Varying an antibody against the Ribonuclease 3 DRBM domain

The starting design is an antibody Fv set against the DRBM domain of Ribonuclease 3 from Pseudothermotoga lettingae. Its heavy-chain CDR-H3 loop runs along a target strand and reaches a neighbouring helix. CDR-H2 covers the turn leading into that strand, while the light-chain loops CDR-L1 and CDR-L3 meet the ends of the target's helices. The structures and binding outcomes here are all computer predictions, and none has been measured.

Target sequence: DYKTSLQEITQARYRKLPEYVLVNEKGPSHMKKFTVELRLSGKLIAVGEGPSIKEAEKEAARRAIEKLKG

Starting design: VH: EVQLVESGGGLVQPGRSLRLSCTASGFTFSSYAMSWVRQAPGKGLEWVAEINAQKYNSHTEYAESVKGRFTISRDDSKSIVYLQMNSLRTEDTALYYCTRENEFFIPGLLIAIDAMDVWGKGTTVTVSS VL: DIQMTQSPSSVSASVGDRVTITCRASQSIIINLNWYQQKPGKAPKLLIYAASNLHSGVPSRFSGSGSGTDFTLTISSLQPEDFASYFCQQDDVTTITFGGGTKVEME

Computed backbone of the complex, before any changes:
Amino acid sequence: DYKTSLQEITQARYRKLPEYVLVNEKGPSHMKKFTVELRLSGKLIAVGEGPSIKEAEKEAARRAIEKLKG
Amino acid sequence: EVQLVESGGGLVQPGRSLRLSCTASGFTFSSYAMSWVRQAPGKGLEWVAEINAQKYNSHTEYAESVKGRFTISRDDSKSIVYLQMNSLRTEDTALYYCTRENEFFIPGLLIAIDAMDVWGKGTTVTVSS
Amino acid sequence: DIQMTQSPSSVSASVGDRVTITCRASQSIIINLNWYQQKPGKAPKLLIYAASNLHSGVPSRFSGSGSGTDFTLTISSLQPEDFASYFCQQDDVTTITFGGGTKVEME
């Protein structure tokens, strides 16, 4: 799970926990697009988008792992 | 016009304290992280400290070389960021710049990169006997 | 901390020359690398963010490339106003580190 993996990375490297912030949702109720920001101590790391908040958070976590690990 | 103006530099003896101020104008100060970066005479750039926006609990980070001696703080009502420098050493002698950190969004990757897009002219601190 | 090794420390060049400056990170920083220009007696100015993106107002003769550990700043045709020092900078969530600088000076 990307969120669990990210938390392990950020705890080990920085002793910080990921913070997920819903910043937008658009579209009709059956086709919603959610946008989530992932931050560490307020620093924006990555943005995720998806059809649910949960999926948007997972996408943000995946991108953050790519940014932090290479 | 976006501006950062530093003040408070001067000549001090080792072991003493000095407080630098940086007055911001021309932008919504409370929305930005701020940093101090220093440059010793004839040397390169060294990041000193950063403080995030109040929305993010004004989180601070410090370079190892100043941790425990320097304190960064901000007063959003006055649009000022401070650097309190205690237990000064001769190696702290430098021109101290105030900087604004901006979040640059990278389309296609959906990630952000911070960069210092506004710099002041600096204020000189000289630590000497 | 991530160390940034910048080379060369100085380069003598003429107007019109192609100048290449490199920066190497001690561990992968992917594209978390910025470039700054500092003219004598002046504050630094942001040139390039995220390895390859030109900051607003920066001439197209400047370009950046690289990812991971090796990064390059290129000036395709040096102009008189480009004689300056150049610094790379990385931003690891808790620390910010600059390279040692490259002075580009008139031959």

Residues are numbered sequentially along each chain, without an antibody numbering scheme. Each mutant is built on the best design so far, called the parent sequence, and compared with it.

The first mutant is light-chain Asp92→Leu, in CDR-L3, where the aspartate hydrogen-bonds to target Tyr14. The call is that predicted binding is down. The mutant has no reliable modelled pose, so its contacts are unknown, but a leucine side chain cannot form hydrogen bonds, and losing the link to the tyrosine is a likely cost.

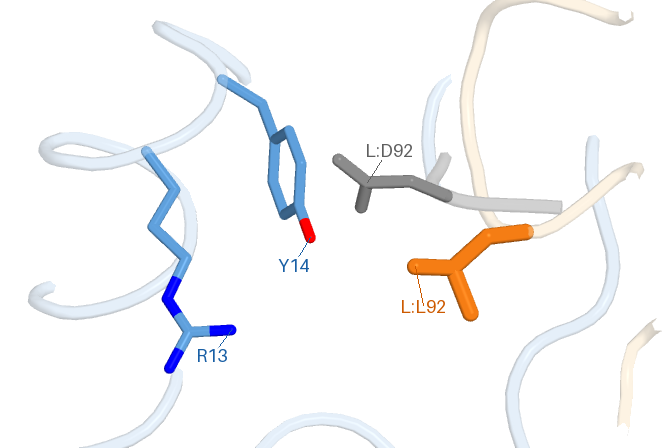
Light-chain Asp92→Leu beside target Arg13 and Tyr14, with the old side chain gray, the new one orange and target residues blue. In every panel, a dashed line is a polar contact in that particular model; a bond that most other predictions lack is treated as absent in the text.

Heavy-chain Ile111→Pro replaces a CDR-H3 residue that rests against target Ala46 and Lys67. The computed verdict is reduced binding, with no dependable structure to inspect. Proline restricts the backbone and offers less reach than isoleucine, so it may distort the stretch of loop that pairs with the target strand.

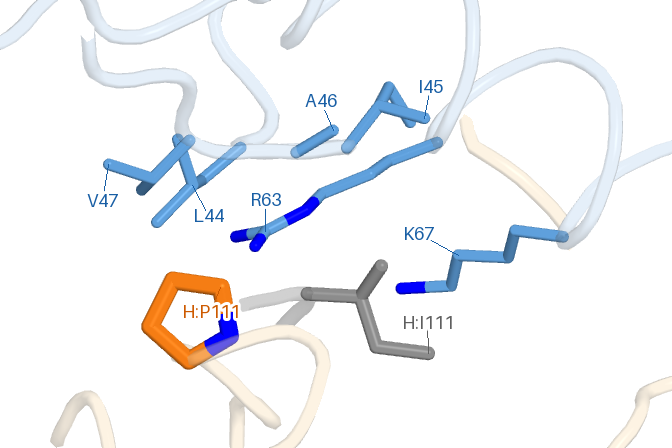
Heavy-chain Ile111→Pro near target Ala46, Val47 and Lys67.

Heavy-chain Glu103→Leu + Ile111→Trp alters that same isoleucine along with a CDR-H3 glutamate, which forms a salt bridge with target Arg39 and leans on target Leu44. This mutant is predicted to bind far less tightly than the parent sequence, and its placement is uncertain. Leucine cannot keep the salt bridge and tryptophan may crowd the helix, but their shares of the loss cannot be separated.

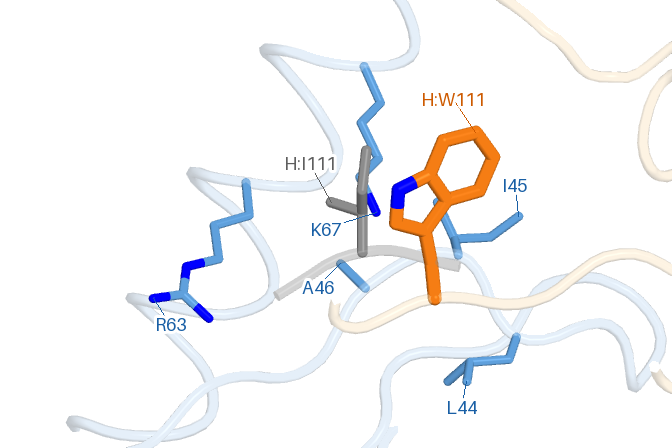
Heavy-chain Ile111→Trp near target Ala46, Arg63 and Lys67.

Next is heavy-chain Glu50→Gln + light-chain Val93→Trp. The glutamate, in CDR-H2, pairs with the charge of target Lys43, and the valine, in CDR-L3, nestles against target Tyr14 and Leu40. The change badly hurts predicted binding, and no clear pose emerges. Glutamine gives up the negative charge, while tryptophan may be too large for the valine's space. Either or both could be responsible.

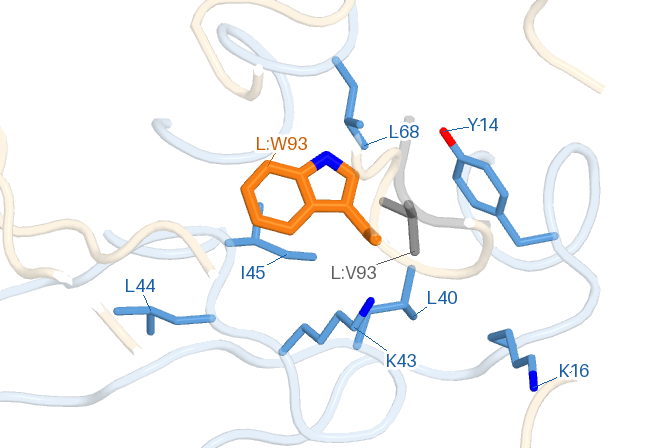
Light-chain Val93→Trp among target Tyr14, Leu40 and Lys43.

Heavy-chain Glu103→Asp + light-chain Ile30→Glu shortens the partner of target Arg39 and puts a charge on a CDR-L1 residue lying against target Lys67 and Gly70. This mutant is expected to bind much worse. Without a trustworthy pose, the reasons are guesses: aspartate may fall short of the arginine, or the new glutamate may sit poorly beside the carbonyl oxygens at the helix end.

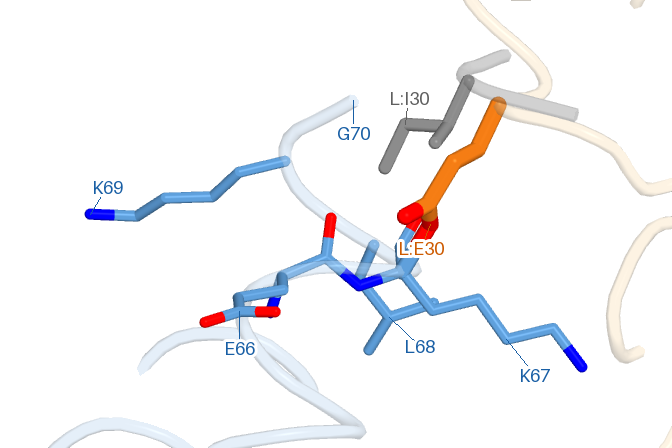
Light-chain Ile30→Glu beside target Glu66, Lys67 and Gly70.

Light-chain Thr94→Trp enlarges a CDR-L3 residue that touches target Tyr14. Here the prediction is that binding goes down. The modelled complex is too uncertain to read. Although aromatic rings can stack well, there may be too little room for tryptophan beside this tyrosine.

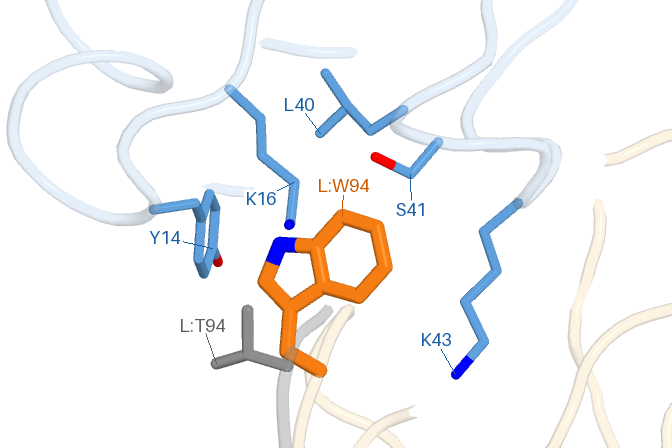
Light-chain Thr94→Trp near target Tyr14, Lys16 and Leu40.

Heavy-chain Glu103→Tyr changes only the glutamate that meets target Arg39 and Leu44. The verdict is weaker predicted binding. No pose is well supported, but this single replacement suggests that a ring and a hydroxyl are a poor exchange for a negative charge next to the arginine.

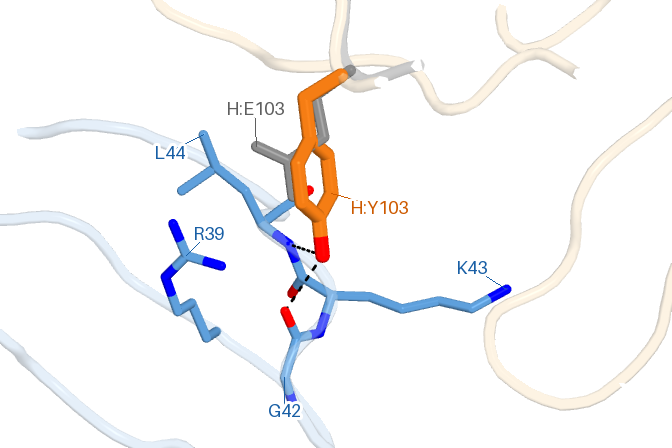
Heavy-chain Glu103→Tyr facing target Arg39 and Leu44.

Heavy-chain Glu103→Trp puts a broader ring in place of the same salt bridge to target Arg39. Taken alone, it is predicted to bind less tightly than the parent sequence, again without a settled pose. Tryptophan can lie flat against arginine and cover leucine, yet any such gain apparently fails to repay the lost charge pairing.

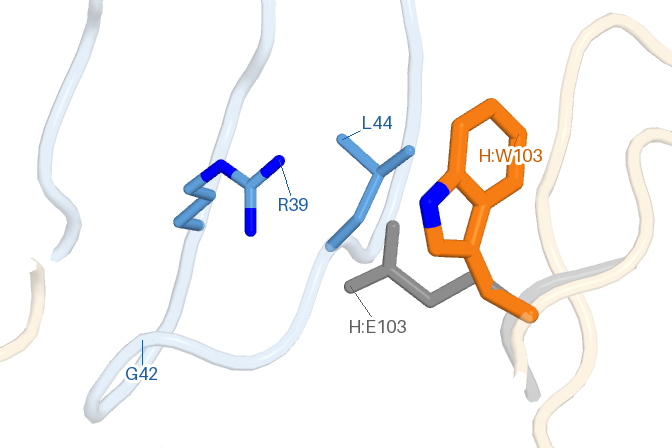
Heavy-chain Glu103→Trp near target Arg39, Gly42 and Leu44.

Heavy-chain Ala112→Trp + light-chain Val93→Tyr adds a ring to each chain. The CDR-H3 alanine sits on target Leu44, and its backbone hydrogen-bonds to target Ile45 and Lys67. The valine contacts target Tyr14 and Leu40. The change hurts computed binding and leaves the pose in doubt. Both positions lie close against the target, so crowding at either is plausible.

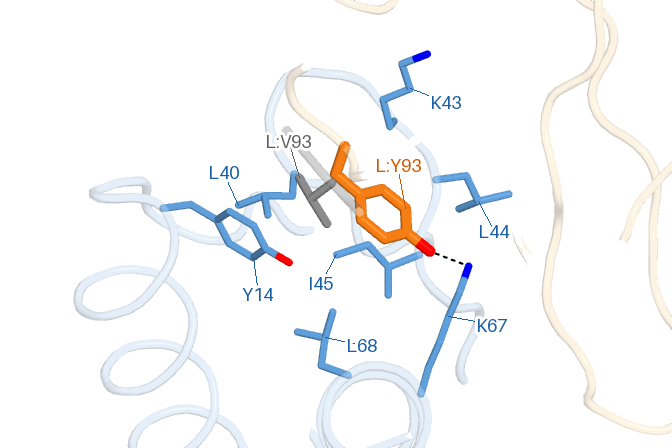
Light-chain Val93→Tyr among target Tyr14, Leu40 and Leu68.

Heavy-chain Asn52→Tyr + light-chain Val93→Ile lengthens that valine by a carbon and replaces a CDR-H2 asparagine that hydrogen-bonds to the backbone of target Ser41 and Gly42. The mutant is expected to bind about equally well, and the parent sequence stays. The tyrosine lies over target Ser41, Gly42 and Lys43. The isoleucine touches target Tyr14 and Leu68, with a backbone hydrogen bond to target Lys43. The new contacts may roughly balance those given up.

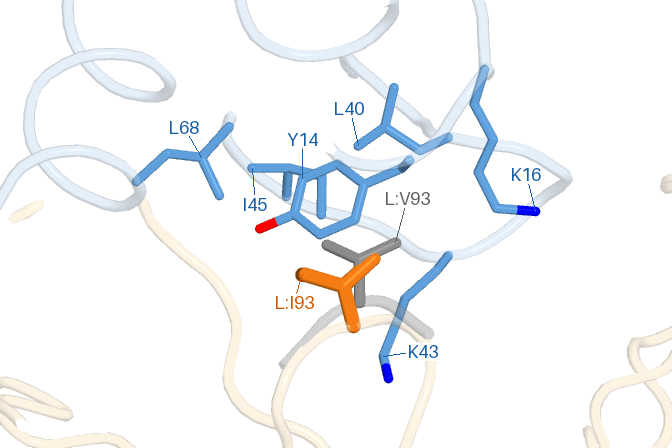
Light-chain Val93→Ile near target Tyr14, Lys43 and Leu68.

Heavy-chain Asp114→Asn + light-chain Ile30→Thr neutralizes a CDR-H3 salt-bridge partner of target Lys43 and shrinks the residue resting on target Lys67 and Gly70. The call is that predicted binding is up, and both replacements enter the parent sequence.

The threonine keeps those contacts and adds a hydrogen bond to the backbone of target Lys67. The asparagine only grazes target Lys43 and Leu44, while light-chain Thr94 gains contact with target Lys16. A small hydroxyl side chain suits the exposed backbone at a helix end, which may explain the gain, though neither replacement is tested alone.

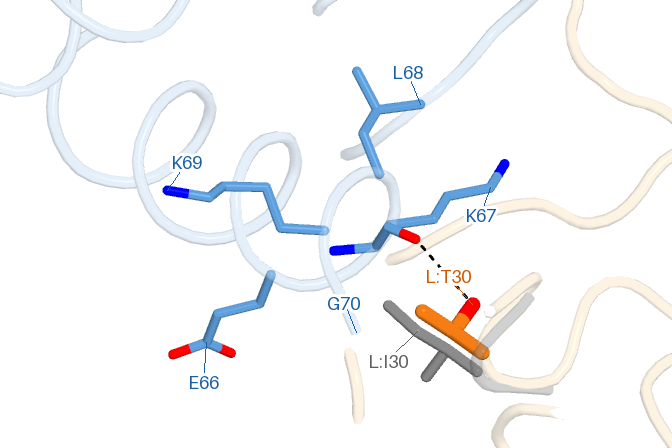
Light-chain Ile30→Thr beside target Lys67, Lys69 and Gly70.

Heavy-chain Glu103→Arg reverses the charge of the residue that pairs with target Arg39 and touches target Leu44. The computed verdict is sharply reduced binding, with no reliable pose. Attraction has probably become repulsion. Every replacement tried here removes, shifts or reverses the negative charge, which points to a need for an acid with glutamate's reach.

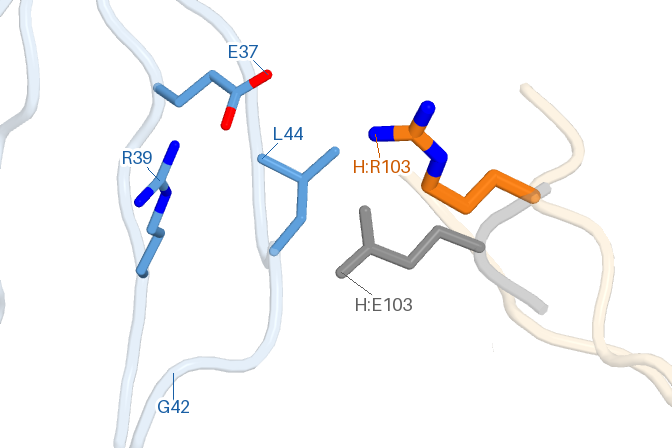
Heavy-chain Glu103→Arg near target Glu37, Arg39 and Leu44.

Light-chain Asp92→Thr revisits the aspartate that now both hydrogen-bonds to target Tyr14 and presses against it. On its own, this replacement is expected to give looser binding than the parent sequence. Threonine loses the tyrosine and merely brushes target Leu68. Elsewhere, heavy-chain Glu103 gains a hydrogen bond to the backbone of target Leu44 and heavy-chain Ile111 meets target Arg63, but heavy-chain Leu110 loses its packing against target Val47. As with leucine at this position, the missing bond to the tyrosine is the likeliest cause.

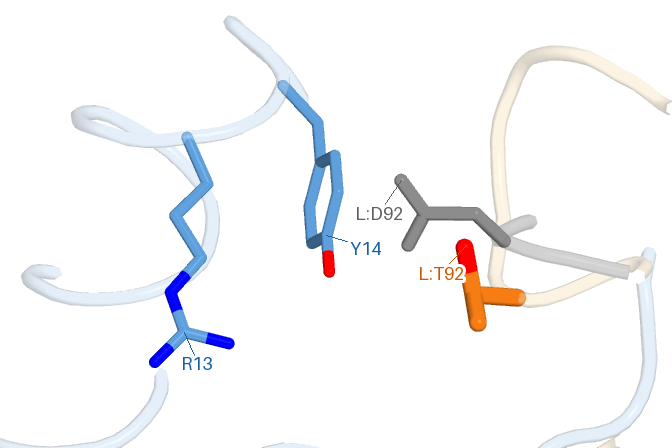
Light-chain Asp92→Thr beside target Arg13 and Tyr14.

Heavy-chain Leu110→Gly removes a CDR-H3 side chain that lies on target Val47 and Arg63, at a position whose backbone hydrogen-bonds to that valine's backbone. The change greatly helps predicted binding and is carried forward.

Glycine keeps the backbone bond, and neighbouring heavy-chain Ile111 now settles against target Arg63. Perhaps the leucine was in the way, or glycine's flexibility lets the loop follow the strand with less strain. A side chain can touch the target and still cost more than it contributes.

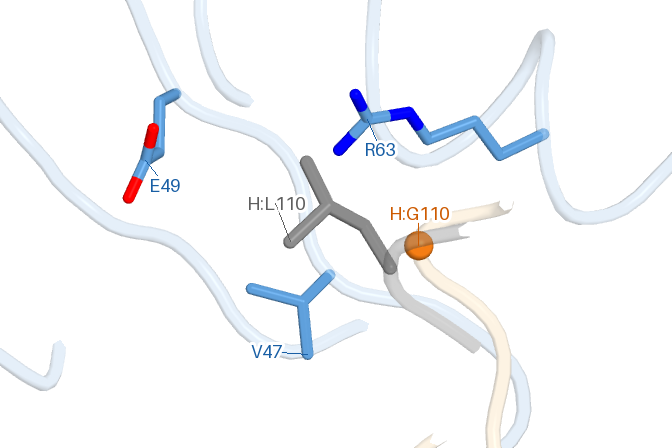
Heavy-chain Leu110→Gly near target Val47, Glu49 and Arg63.

Heavy-chain Leu109→Arg + Ile113→Val changes CDR-H3 residues that, in the current parent sequence, only skim target Arg63 and Lys67, respectively. The mutant is modelled as binding about equally well and is not kept. The new arginine stays in marginal contact with target Arg63, and the valine has no consistent partner. Neither side chain seems to bear much of the interface.

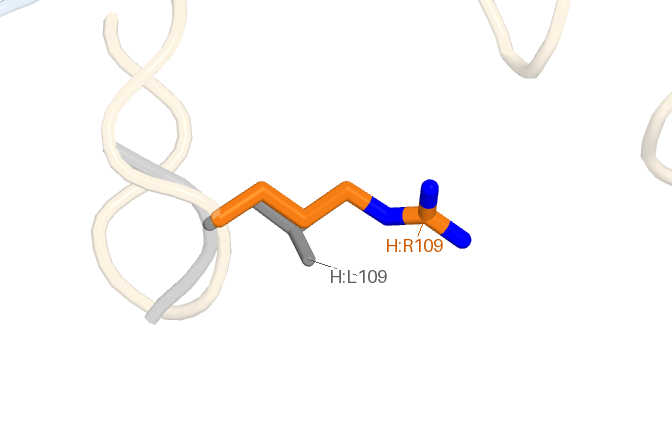
Heavy-chain Leu109→Arg, with no target residue close enough to draw.

Heavy-chain Tyr56→Gly + His59→Asn trims CDR-H2. The tyrosine hydrogen-bonds to target Arg39 and covers both it and target Gly42, while the histidine rests on target Ser41. The change is neutral for predicted binding, so the parent sequence stands.

Both new residues make only faint contact with target Ser41 and Gly42. Heavy-chain Asn52 loses its bond to target Gly42 and light-chain Val93 loses contact with target Lys16, while heavy-chain Glu103 gains a bond to the backbone of target Leu44. The contacts do not readily explain why these losses cost so little.

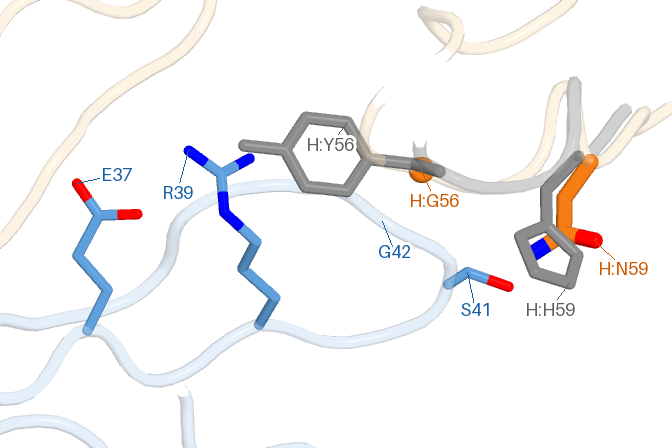
Heavy-chain Tyr56→Gly + His59→Asn near target Arg39, Ser41 and Gly42.

Heavy-chain Leu109→Ile swaps the leucine that grazes target Arg63 for its isomer. The verdict is lower predicted binding. The isoleucine's backbone hydrogen-bonds to that arginine, while light-chain Thr30 loses its packing against target Lys67. The local contacts do not account for the drop, though branching nearer the backbone might alter the loop's shape.

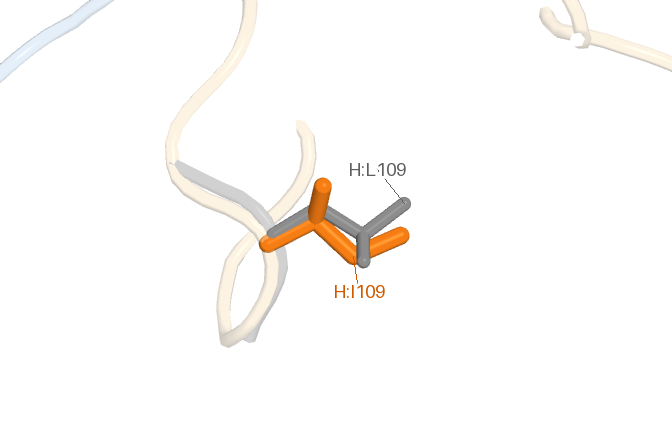
Heavy-chain Leu109→Ile, with no target residue near enough to be shown.

Heavy-chain Ala33→Leu extends a CDR-H1 residue that has no lasting contact with the target. Taken alone, this mutant is predicted to bind more tightly than the parent sequence, and it is kept. The leucine reaches target Lys43, which retains its salt bridges to heavy-chain Glu50 and light-chain Asp91. Lysine has a long hydrocarbon stem, and leucine probably shelters it while the acids hold the charged tip.

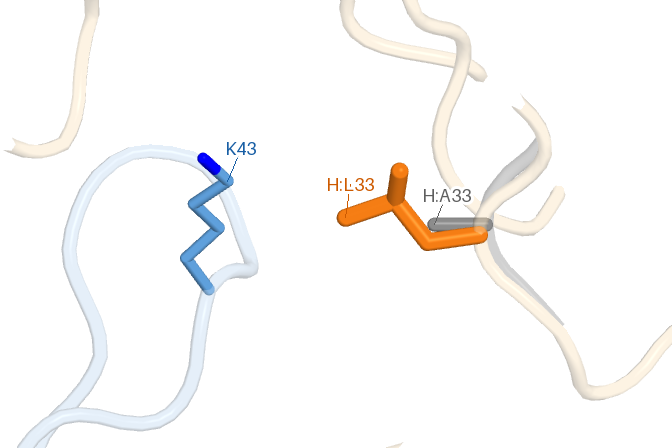
Heavy-chain Ala33→Leu beside target Lys43.

The best design overall carries heavy-chain Ala33→Leu + Leu110→Gly + Asp114→Asn and light-chain Ile30→Thr. It is predicted to bind far better than the starting design, and its interface is modelled with confidence.

Final design: VH: EVQLVESGGGLVQPGRSLRLSCTASGFTFSSYLMSWVRQAPGKGLEWVAEINAQKYNSHTEYAESVKGRFTISRDDSKSIVYLQMNSLRTEDTALYYCTRENEFFIPGLGIAINAMDVWGKGTTVTVSS VL: DIQMTQSPSSVSASVGDRVTITCRASQSITINLNWYQQKPGKAPKLLIYAASNLHSGVPSRFSGSGSGTDFTLTISSLQPEDFASYFCQQDDVTTITFGGGTKVEME

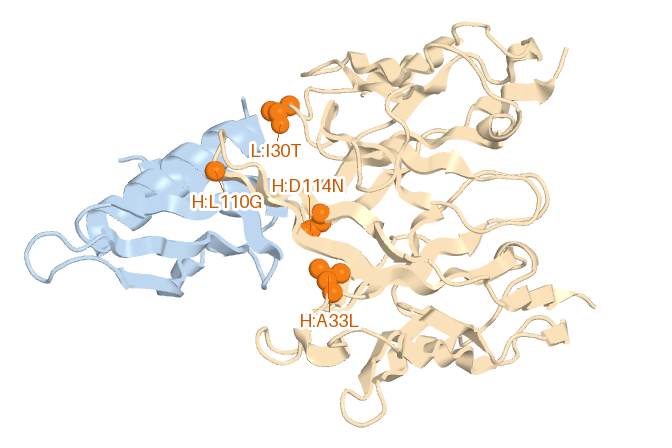
The whole final complex, with the target pale blue, the binder pale orange and the side chains that differ from the start as orange spheres.

For this target, the predictions favor well-placed acids facing its basic residues. The clearest case is heavy-chain Glu103 opposite target Arg39. Heavy-chain Glu50 and light-chain Asp91 hold target Lys43, with nonpolar heavy-chain Leu33 alongside, and heavy-chain Glu61 meets target Lys16, though those acids are not tested individually. Along the target strand from Ile45 to Val47, the preference is for backbone pairing through small heavy-chain Gly110 and Ala112, with heavy-chain Ile111 between them leaning on the helix. Target Tyr14 is best served by a hydrogen bond from light-chain Asp92 and modest side chains at light-chain positions 93 and 94, while the backbone of target Lys67 appears to suit the hydroxyl of light-chain Thr30.

The predictions argue against replacing heavy-chain Glu103 or light-chain Asp92, and against proline at heavy-chain 111, isoleucine at heavy-chain 109 and tryptophan at light-chain 94. Large rings at heavy-chain 111 and 112 or light-chain 93 also look risky, although that evidence comes from paired replacements. Added bulk is favored where it reaches across a gap, as at heavy-chain 33, and generally disfavored where the loops already lie close to the target.